# Nanobody substitutions against a NUDIX hydrolase

Target, a NUDIX hydrolase: MARYPQILSVHLFLLRDDEILLQLRKNTGYRDGCWSVIAGHVEAKESATNAMMREAKEESGILLDSKDLVLVHVMHRFENQERVDFFFKANKWKGEPVIMEPNKAGALEWVRLSELPYNVVPYVKQAIELGLKKGQIYSEYGWT

Starting nanobody, numbered sequentially along its chain: EVQLVESGGGLVQAGGSLRLSCVASGITVRGASLAWYRQPPGNERDWVATILPRQIVYADSVKGRFTVSRDNAKNTLYLQMNSLEPEDTATYYCWDPNRGIWGQGTLVTVSS

Co-folded model of the target and the binder:
């Protein structure tokens, strides 16, 4: 009996005052020209917390401490594949975020949570609105 | 009220050049974040470039051939298109992602 795999991903809501750090996608083949957040897949034998710290360092050079990560939302998403997305927030870190993967990300911008652009990746926008702003623990995306 | 109006489209032979304009009203182009998109016939809109306050980001398909610039005195965003190819045929749109406002578009046809 085969089990259906789920892709585990971690997403970082890096917060400063009333702003969130957004990352412009390019050369990914998925929603290029749209804003997302620092994010990546959980690797083999890696916890979600460790994946989040690793992805933050790899993509932006910042150092997160596990004690400063707060899980704010979990999403069960169907978008070509079945996925479980973890969304963490952090408002403390070491270093200044810069693009470390310039072939995949075109820009980093601090954006007010009240003034999100219309081209935030839709499932990310849902997690910001429902999870970060409204405090909902769980949502689903793409299962209709 | 924000409006974006594109112009400068037309028919051009492959290898040629064309400059599109996007005249803005209701917002100031200086320091604004704006984008160019294009819609090939029968296809979805594709991202072309985004201009931010301090940098410009291009899709790989146009990098090196297309240049975005601002004319703050005319409150206008430009798209300079060089080395045009038939695959560049599309309706080109100026977009303000912060307000969700699209221009009406201007058609570019590149003949071989």
């Amino acid at each position: 009996m085969a089990r259906y795999p789920q892709i585990l991903s971690v997403h970082l809501f890096l917060l400063r005052d009333d702003e969130i750090l957004l990352q412009l996608r390019k050369n990914t083949g998925y929603r290029d020209g749209c804003w997302s957040v620092i994010a990546g897949h959980v690797e083999a034998k890696e916890s979600a917390t460790n994946a989040m710290m690793r992805e933050a360092k790899e993509e932006s050079g910042i150092l997160l401490d596990s004690k400063d990560l707060v899980l704010v939302h979990v999403m069960h998403r169907f978008e070509n594949q079945e996925r479980v997305d973890f969304f963490f927030k952090a408002n403390k870190w070491k270093g200044e975020p810069v693009i470390m993967e310039p072939n995949k990300a075109g820009a980093l911008e601090w954006v007010r949570l009240s003034e999100l652009p219309y081209n935030v990746v839709p499932y990310v926008k849902q997690a910001i609105e429902l999870g970060l702003k409204k405090g909902q623990i769980y949502s689903e995306y793409g299962w209709t | 009220e924000v409006q974006l109006v594109e112009s400068g489209g037309g028919l051009v032979q492959a290898g040629g050049s064309l400059r599109l304009s996007c005249v803005a009203s209701g917002i100031t182009v200086r320091g604004a974040s704006l984008a160019w998109y294009r819609q090939p016939p029968g296809n979805e809109r594709d991202w072309v470039a985004t201009i931010l306050p301090r940098q410009i980001v291009y899709a790989d398909s146009v990098k090196g051939r297309f240049t975005v610039s601002r004319d703050n005195a005319k409150n206008t965003l430009y798209l300079q298109m060089n080395s045009l190819e038939p695959e560049d045929t599309a309706t080109y749109y100026c977009w303000d992602p912060n307000r969700g406002i699209w221009g009406q578009g201007t058609l570019v046809t590149v003949s071989s």

All structures and effects on binding described here are computed predictions, untested by experiment.

## Trial 1

How does p.Val57Ile, in CDR2, compare with the starting design, the first incumbent?

Predicted binding is weaker. The binder's Val57 rests against target Leu24 and Gly106, whereas the isoleucine variant cannot be placed reliably on the target. Both side chains are branched and hydrophobic, so the extra carbon may be hard to accommodate. Valine stays.

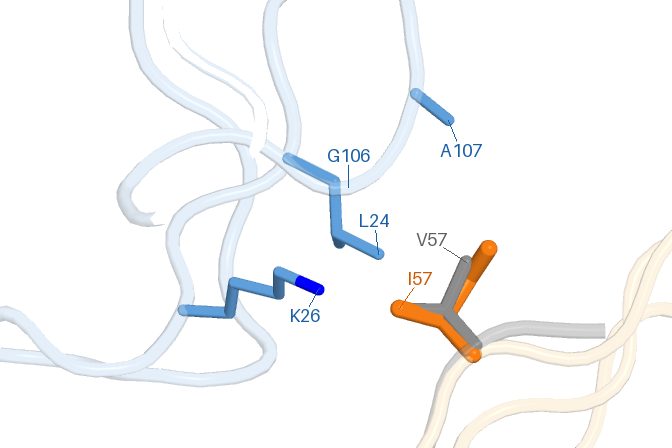
p.Val57Ile near target Leu24, Lys26 and Gly106, with the old side chain gray, the new one orange and target residues blue. Here and below, any dashes link polar atoms that lie close in one sampled model; the description keeps to bonds found in a majority of the models.

## Trial 2

What follows from p.Leu52Met/p.Gln55Ala, both in CDR2?

The variant underperforms in silico and is dropped. Binder Leu52 lies against target Trp35, while Gln55 grazes target Gly106 and Ala107. The substitutions leave no dependable pose. Flexible methionine may fit the tryptophan less well than leucine, but either change could be responsible.

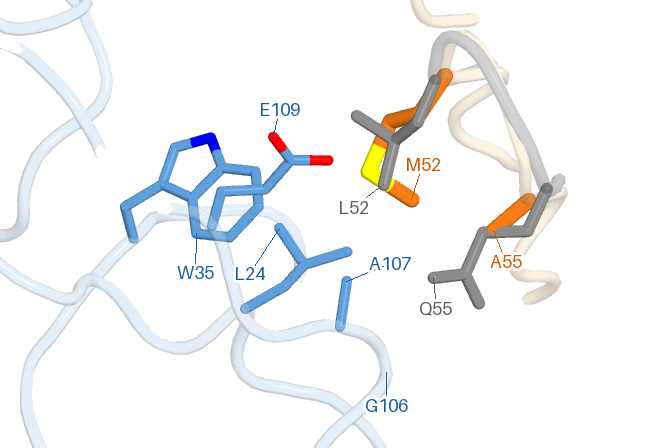
p.Leu52Met/p.Gln55Ala near target Trp35, Gly106 and Ala107.

## Trial 3

What is the effect of p.Thr50Ala in CDR2?

It is predicted to be damaging, so threonine remains. Binder Thr50 only brushes target Leu24, yet alanine leaves the binding arrangement uncertain. So faint a contact does not explain the result.

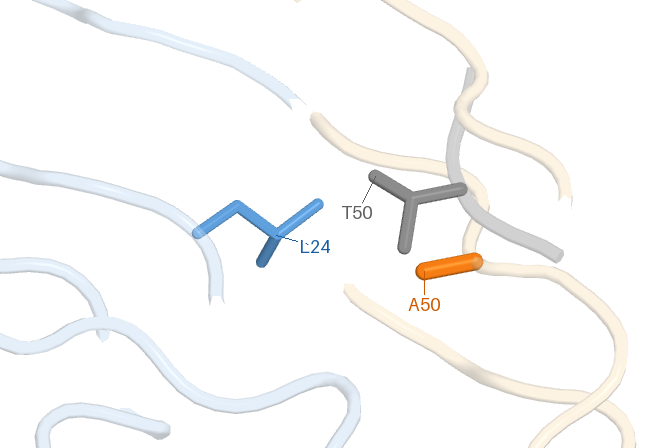
p.Thr50Ala beside target Leu24.

## Trial 4

How does p.Pro97Met/p.Arg99Lys, in CDR3, fare?

Predicted binding is much stronger, and this variant becomes the incumbent. Binder Pro97 makes a backbone-to-backbone hydrogen bond with target Tyr118. Met97 keeps it and adds packing against target Trp35, Pro117 and Asn119. Lys99, like the arginine before it, hardly meets Tyr118.

In CDR2, Thr50 now settles against target Leu24, and Leu52 reaches target Glu109. Methionine's long, nonpolar side chain plausibly fills space that proline leaves empty, although the two substitutions are not tested separately.

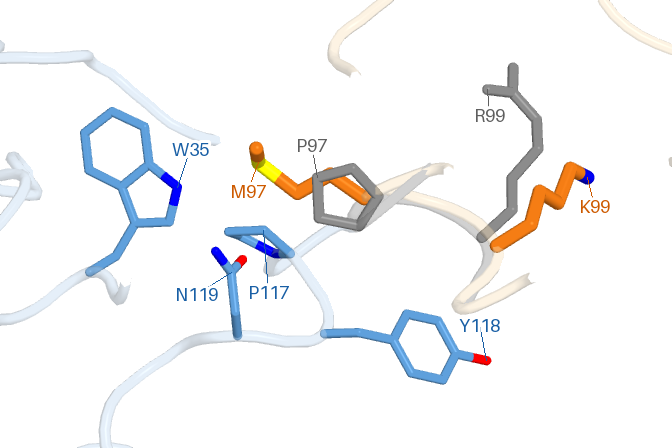
p.Pro97Met/p.Arg99Lys with target Trp35, Pro117, Tyr118 and Asn119.

## Trial 5

What does p.Gln55Pro do in CDR2?

The variant is far less likely to bind, by the model, and is set aside. Binder Gln55 only skims target Gly106, Ala107 and Glu109, but with proline no convincing pose emerges. Proline restricts the backbone and removes its amide hydrogen, which may distort the loop.

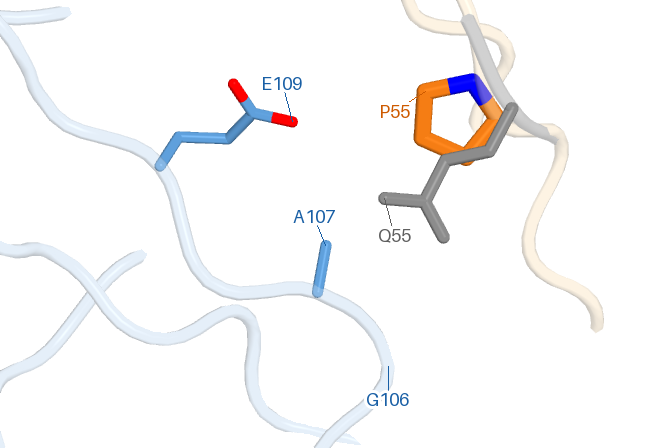
p.Gln55Pro near target Gly106, Ala107 and Glu109.

## Trial 6

How does p.Lys99Tyr, in CDR3, compare with the incumbent?

It underperforms badly in silico, so Lys99 stays. Lysine and tyrosine both make only glancing contact with target Tyr118. A positive charge is lost and the ring finds no new packing, but the contacts do not account for so large a decline.

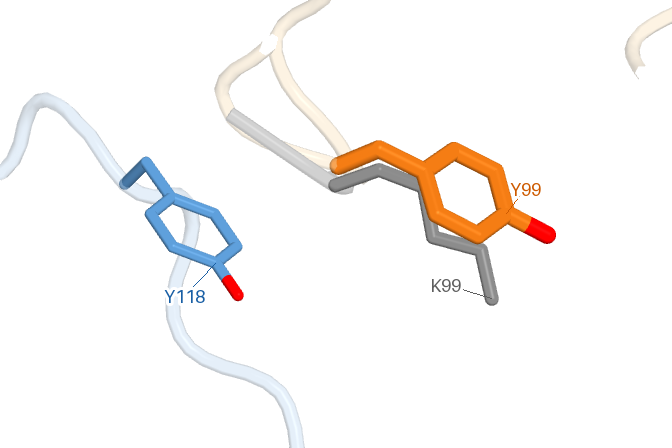
p.Lys99Tyr beside target Tyr118.

## Trial 7

What comes of p.Met97Asp/p.Asn98Leu in CDR3?

The pair is predicted to be highly damaging and is discarded. Binder Asp97 keeps the backbone bond to target Tyr118, but trades methionine's packing for hydrogen bonds to target Trp35 and Asn119. Leu98 leans on target Glu115, where asparagine had grazed Pro117 and Tyr118. The new bonds may not repay the lost packing and the cost of removing water from a carboxylate, though leucine could also contribute.

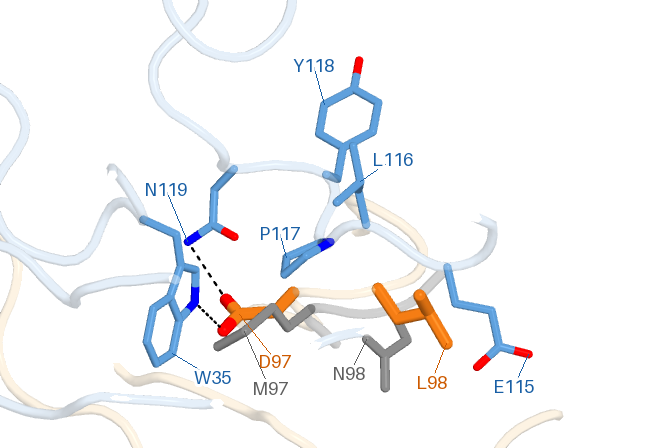
p.Met97Asp/p.Asn98Leu with target Trp35, Glu115, Tyr118 and Asn119.

## Trial 8

What happens with p.Val57Ile/p.Gly100Ile, spanning CDR2 and CDR3?

Predicted binding is much weaker, and the incumbent stands. Binder Val57 sits on target Leu24 and Gly106, and Gly100 lightly touches target Tyr118. The variant has no trustworthy pose. Ile57 is already unfavorable alone in trial 1, and replacing flexible glycine with a bulky residue may also strain CDR3.

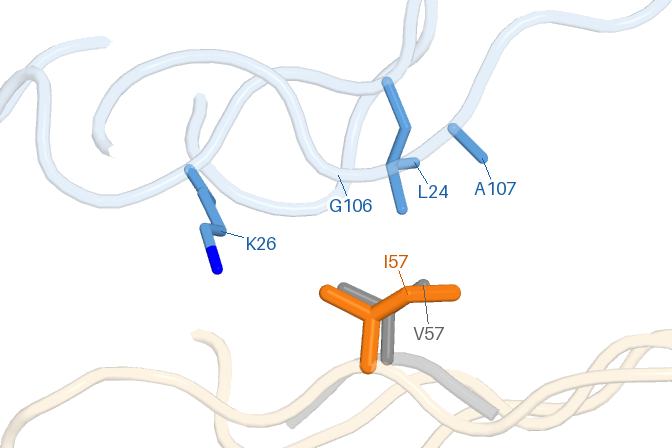
The p.Val57Ile substitution of this pair, near target Leu24 and Gly106.

## Trial 9

How does the binder respond to p.Leu52Gly/p.Lys99Glu, in CDR2 and CDR3?

By the model, it is much less likely to bind, and neither substitution is kept. Glycine removes the side chain lying against target Trp35 and Glu109, while glutamate reverses a charge at the fringe of target Tyr118. The complex cannot be modeled with confidence. Lost packing is a plausible cause, but cannot be separated from the charge reversal.

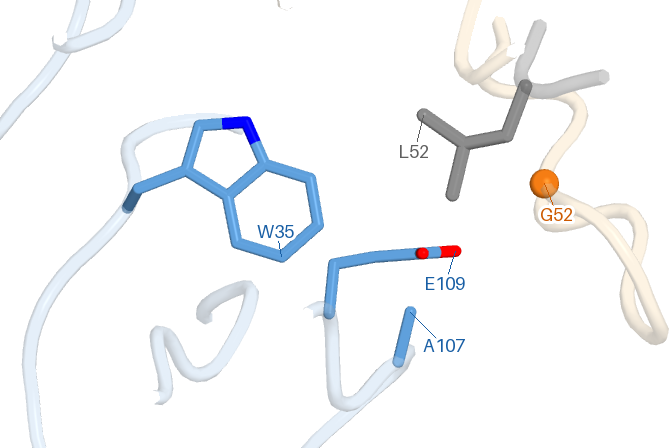
The p.Leu52Gly substitution of this pair, near target Trp35 and Glu109.

## Trial 10

What is the result of p.Tyr58Ala in CDR2?

Predicted binding weakens, so tyrosine is retained. Either residue makes only marginal contact with target Lys26, but with alanine, binder Thr50 loses its packing against target Leu24. The tyrosine may therefore help position other binder residues.

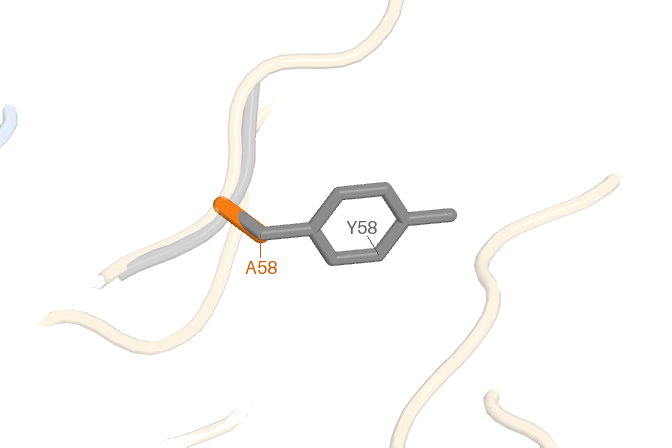
p.Tyr58Ala, with no target residue close enough to be drawn.

## Trial 11

Where does p.Asn98Tyr, in CDR3, leave the design?

It outperforms the incumbent in silico and replaces it. Binder Asn98 scarcely reaches target Pro117 and Tyr118, whereas Tyr98 lies against target Leu116 and Pro117. An aromatic face suits these nonpolar side chains, and the added packing appears to outweigh binder Met97's loss of packing against target Asn119.

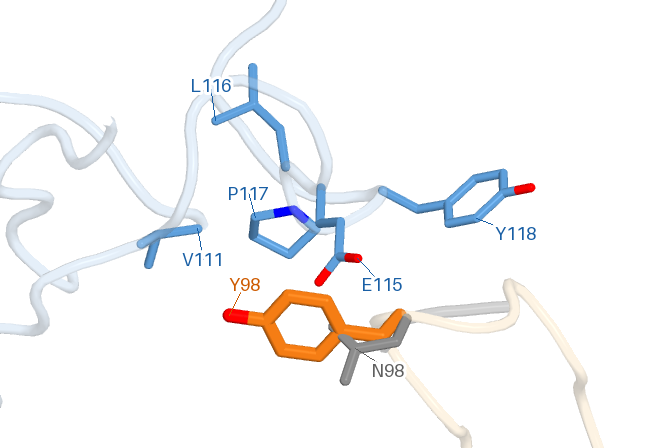
p.Asn98Tyr with target Leu116, Pro117 and Tyr118.

## Trial 12

What does p.Leu52Phe/p.Tyr58Phe bring to CDR2?

This combination is predicted to be very damaging and is not adopted. Binder Phe52 still meets target Trp35, but exchanges leucine's contact with Glu109 for Leu24 and Ala107. Binder Gln55 gains a hydrogen bond to the backbone of target Gly106, while Phe58 loses tyrosine's faint contact with target Lys26. Despite the new contacts, the larger ring at 52 may shift the loop unfavorably, or the missing hydroxyl at 58 may matter.

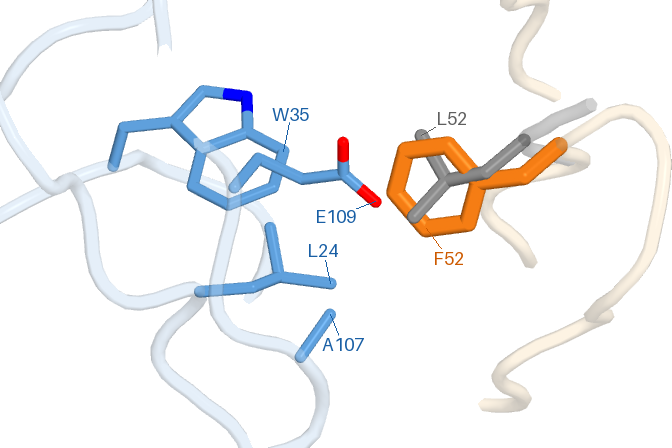
The p.Leu52Phe substitution of this pair, with target Leu24, Trp35, Ala107 and Glu109.

## Trial 13

How does p.Gln55Met/p.Val57Ile, in CDR2, perform?

The model makes it less likely to bind, so the incumbent holds. Like glutamine, binder Met55 just brushes target Gly106 and Ala107. Ile57 here keeps valine's packing against target Leu24 and Gly106. These unchanged contacts do not explain the decline, although every variant carrying Ile57 so far has lost ground.

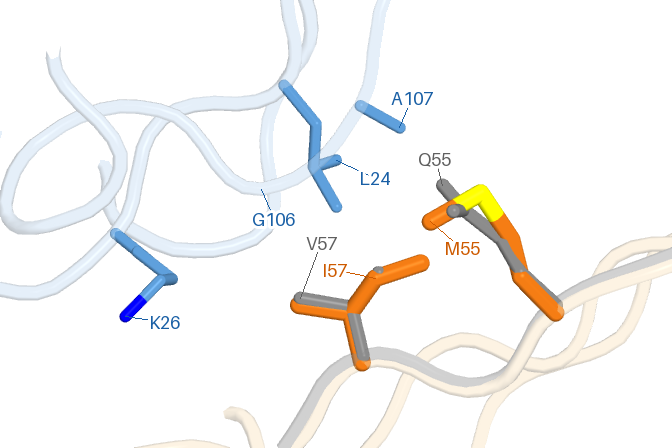
p.Gln55Met/p.Val57Ile near target Leu24, Gly106 and Ala107.

## Trial 14

What follows from p.Met97His/p.Tyr98Phe in CDR3?

Predicted binding is far weaker, and Met97 and Tyr98 stay. Binder His97 keeps the backbone bond to target Tyr118 and both touches and hydrogen-bonds to target Trp35, but no longer packs against Pro117. Phe98 retains target Leu116 and Pro117 and adds Val111 and Glu115. As in trial 7, a polar residue at 97 may be a poor replacement for methionine, though losing tyrosine's hydroxyl could also count.

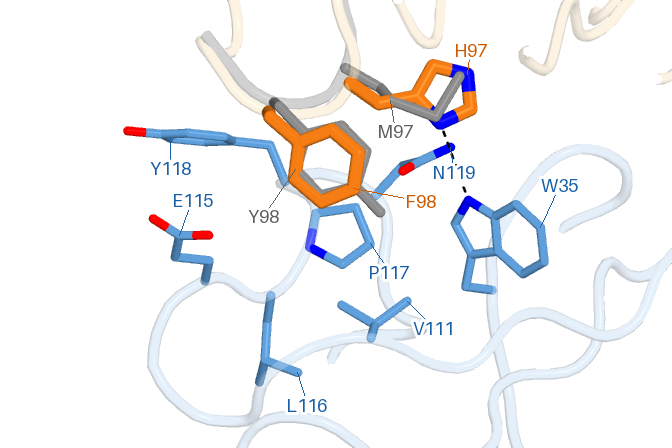
p.Met97His/p.Tyr98Phe with target Trp35, Val111, Leu116 and Pro117.

## Trial 15

What is the effect of p.Trp95Asp/p.Tyr98Asp in CDR3?

The variant underperforms by a wide margin in silico and is dropped. Binder Trp95 covers target Tyr118 and Asn119, whereas Asp95 holds no lasting contact. Asp98 gives up packing against target Leu116 and Pro117 for a backbone hydrogen bond with Tyr118. Binder Met97 also shifts from target Pro117 to Asn119. Small, charged side chains probably cannot replace the broad surfaces of these rings.

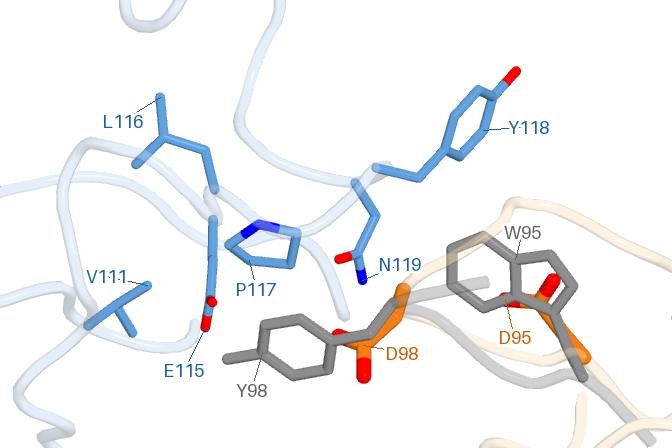
p.Trp95Asp/p.Tyr98Asp with target Leu116, Pro117, Tyr118 and Asn119.

## Trial 16

How does p.Leu52Ser, in CDR2, fare?

It is predicted to be severely damaging, so leucine stays. Binder Ser52 hydrogen-bonds to target Glu109 but loses leucine's packing against that residue and Trp35. Binder Gln55 also gains contact with target Ala107. This single substitution suggests that nonpolar contact at position 52 is worth more than the new polar bond.

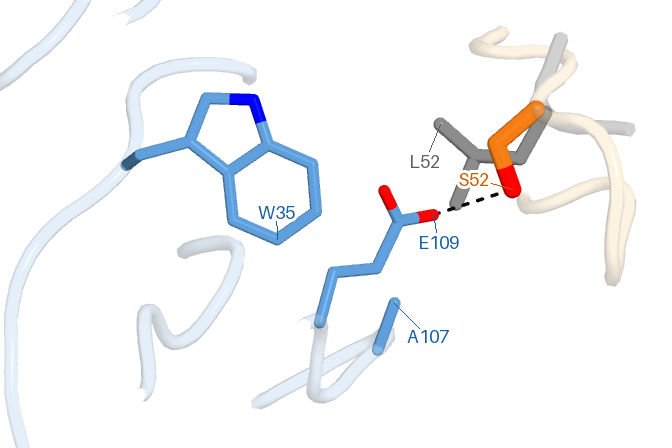
p.Leu52Ser near target Trp35, Ala107 and Glu109.

## The resulting design

The best design, from trial 11, carries p.Pro97Met/p.Asn98Tyr/p.Arg99Lys. Its interface is modeled with confidence, and its predicted binding is much stronger than the starting nanobody's.

Its sequence is: EVQLVESGGGLVQAGGSLRLSCVASGITVRGASLAWYRQPPGNERDWVATILPRQIVYADSVKGRFTVSRDNAKNTLYLQMNSLEPEDTATYYCWDMYKGIWGQGTLVTVSS

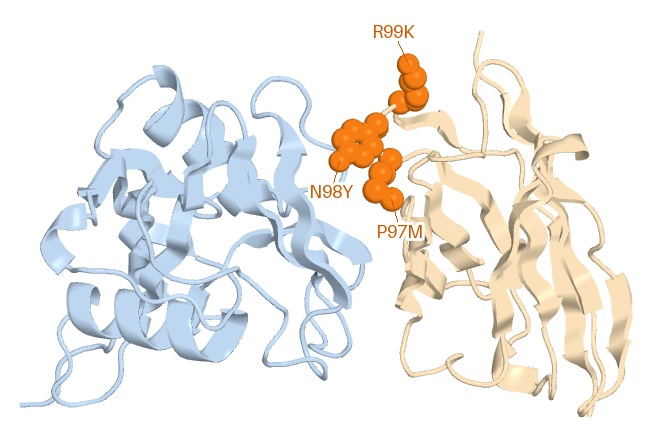
The final complex, with the target pale blue, the binder pale orange and the side chains that differ from the start as orange spheres.

## What the predictions favor

In CDR3, the predictions favor large side chains that pack along the target's loop from Leu116 to Asn119. Binder Trp95 covers Tyr118 and Asn119, and Tyr98 lies on Leu116 and Pro117. Flexible, nonpolar Met97 spans target Trp35 and Pro117 while its backbone bonds to Tyr118.

In CDR2, they favor modestly sized side chains against the target's strands: binder Leu52 on Trp35 and Glu109, Val57 on Leu24 and Gly106, and Thr50 on Leu24.

The framework contributes too, although it is never varied. Binder Trp47 rests on target Lys26, Asp32 and Gly33. Binder Asp60 forms a salt bridge with Lys26 and a hydrogen bond with Asn27, while binder Lys63 brings a possibly repulsive charge near Lys26.

The predictions disfavor trading nonpolar packing for hydrogen bonds, most clearly at binder position 52 and, in paired substitutions, at 97 and 98. They also argue against isoleucine at 57, proline at 55, alanine at 50 or 58 and tyrosine at 99, even where the original residue makes little contact with the target.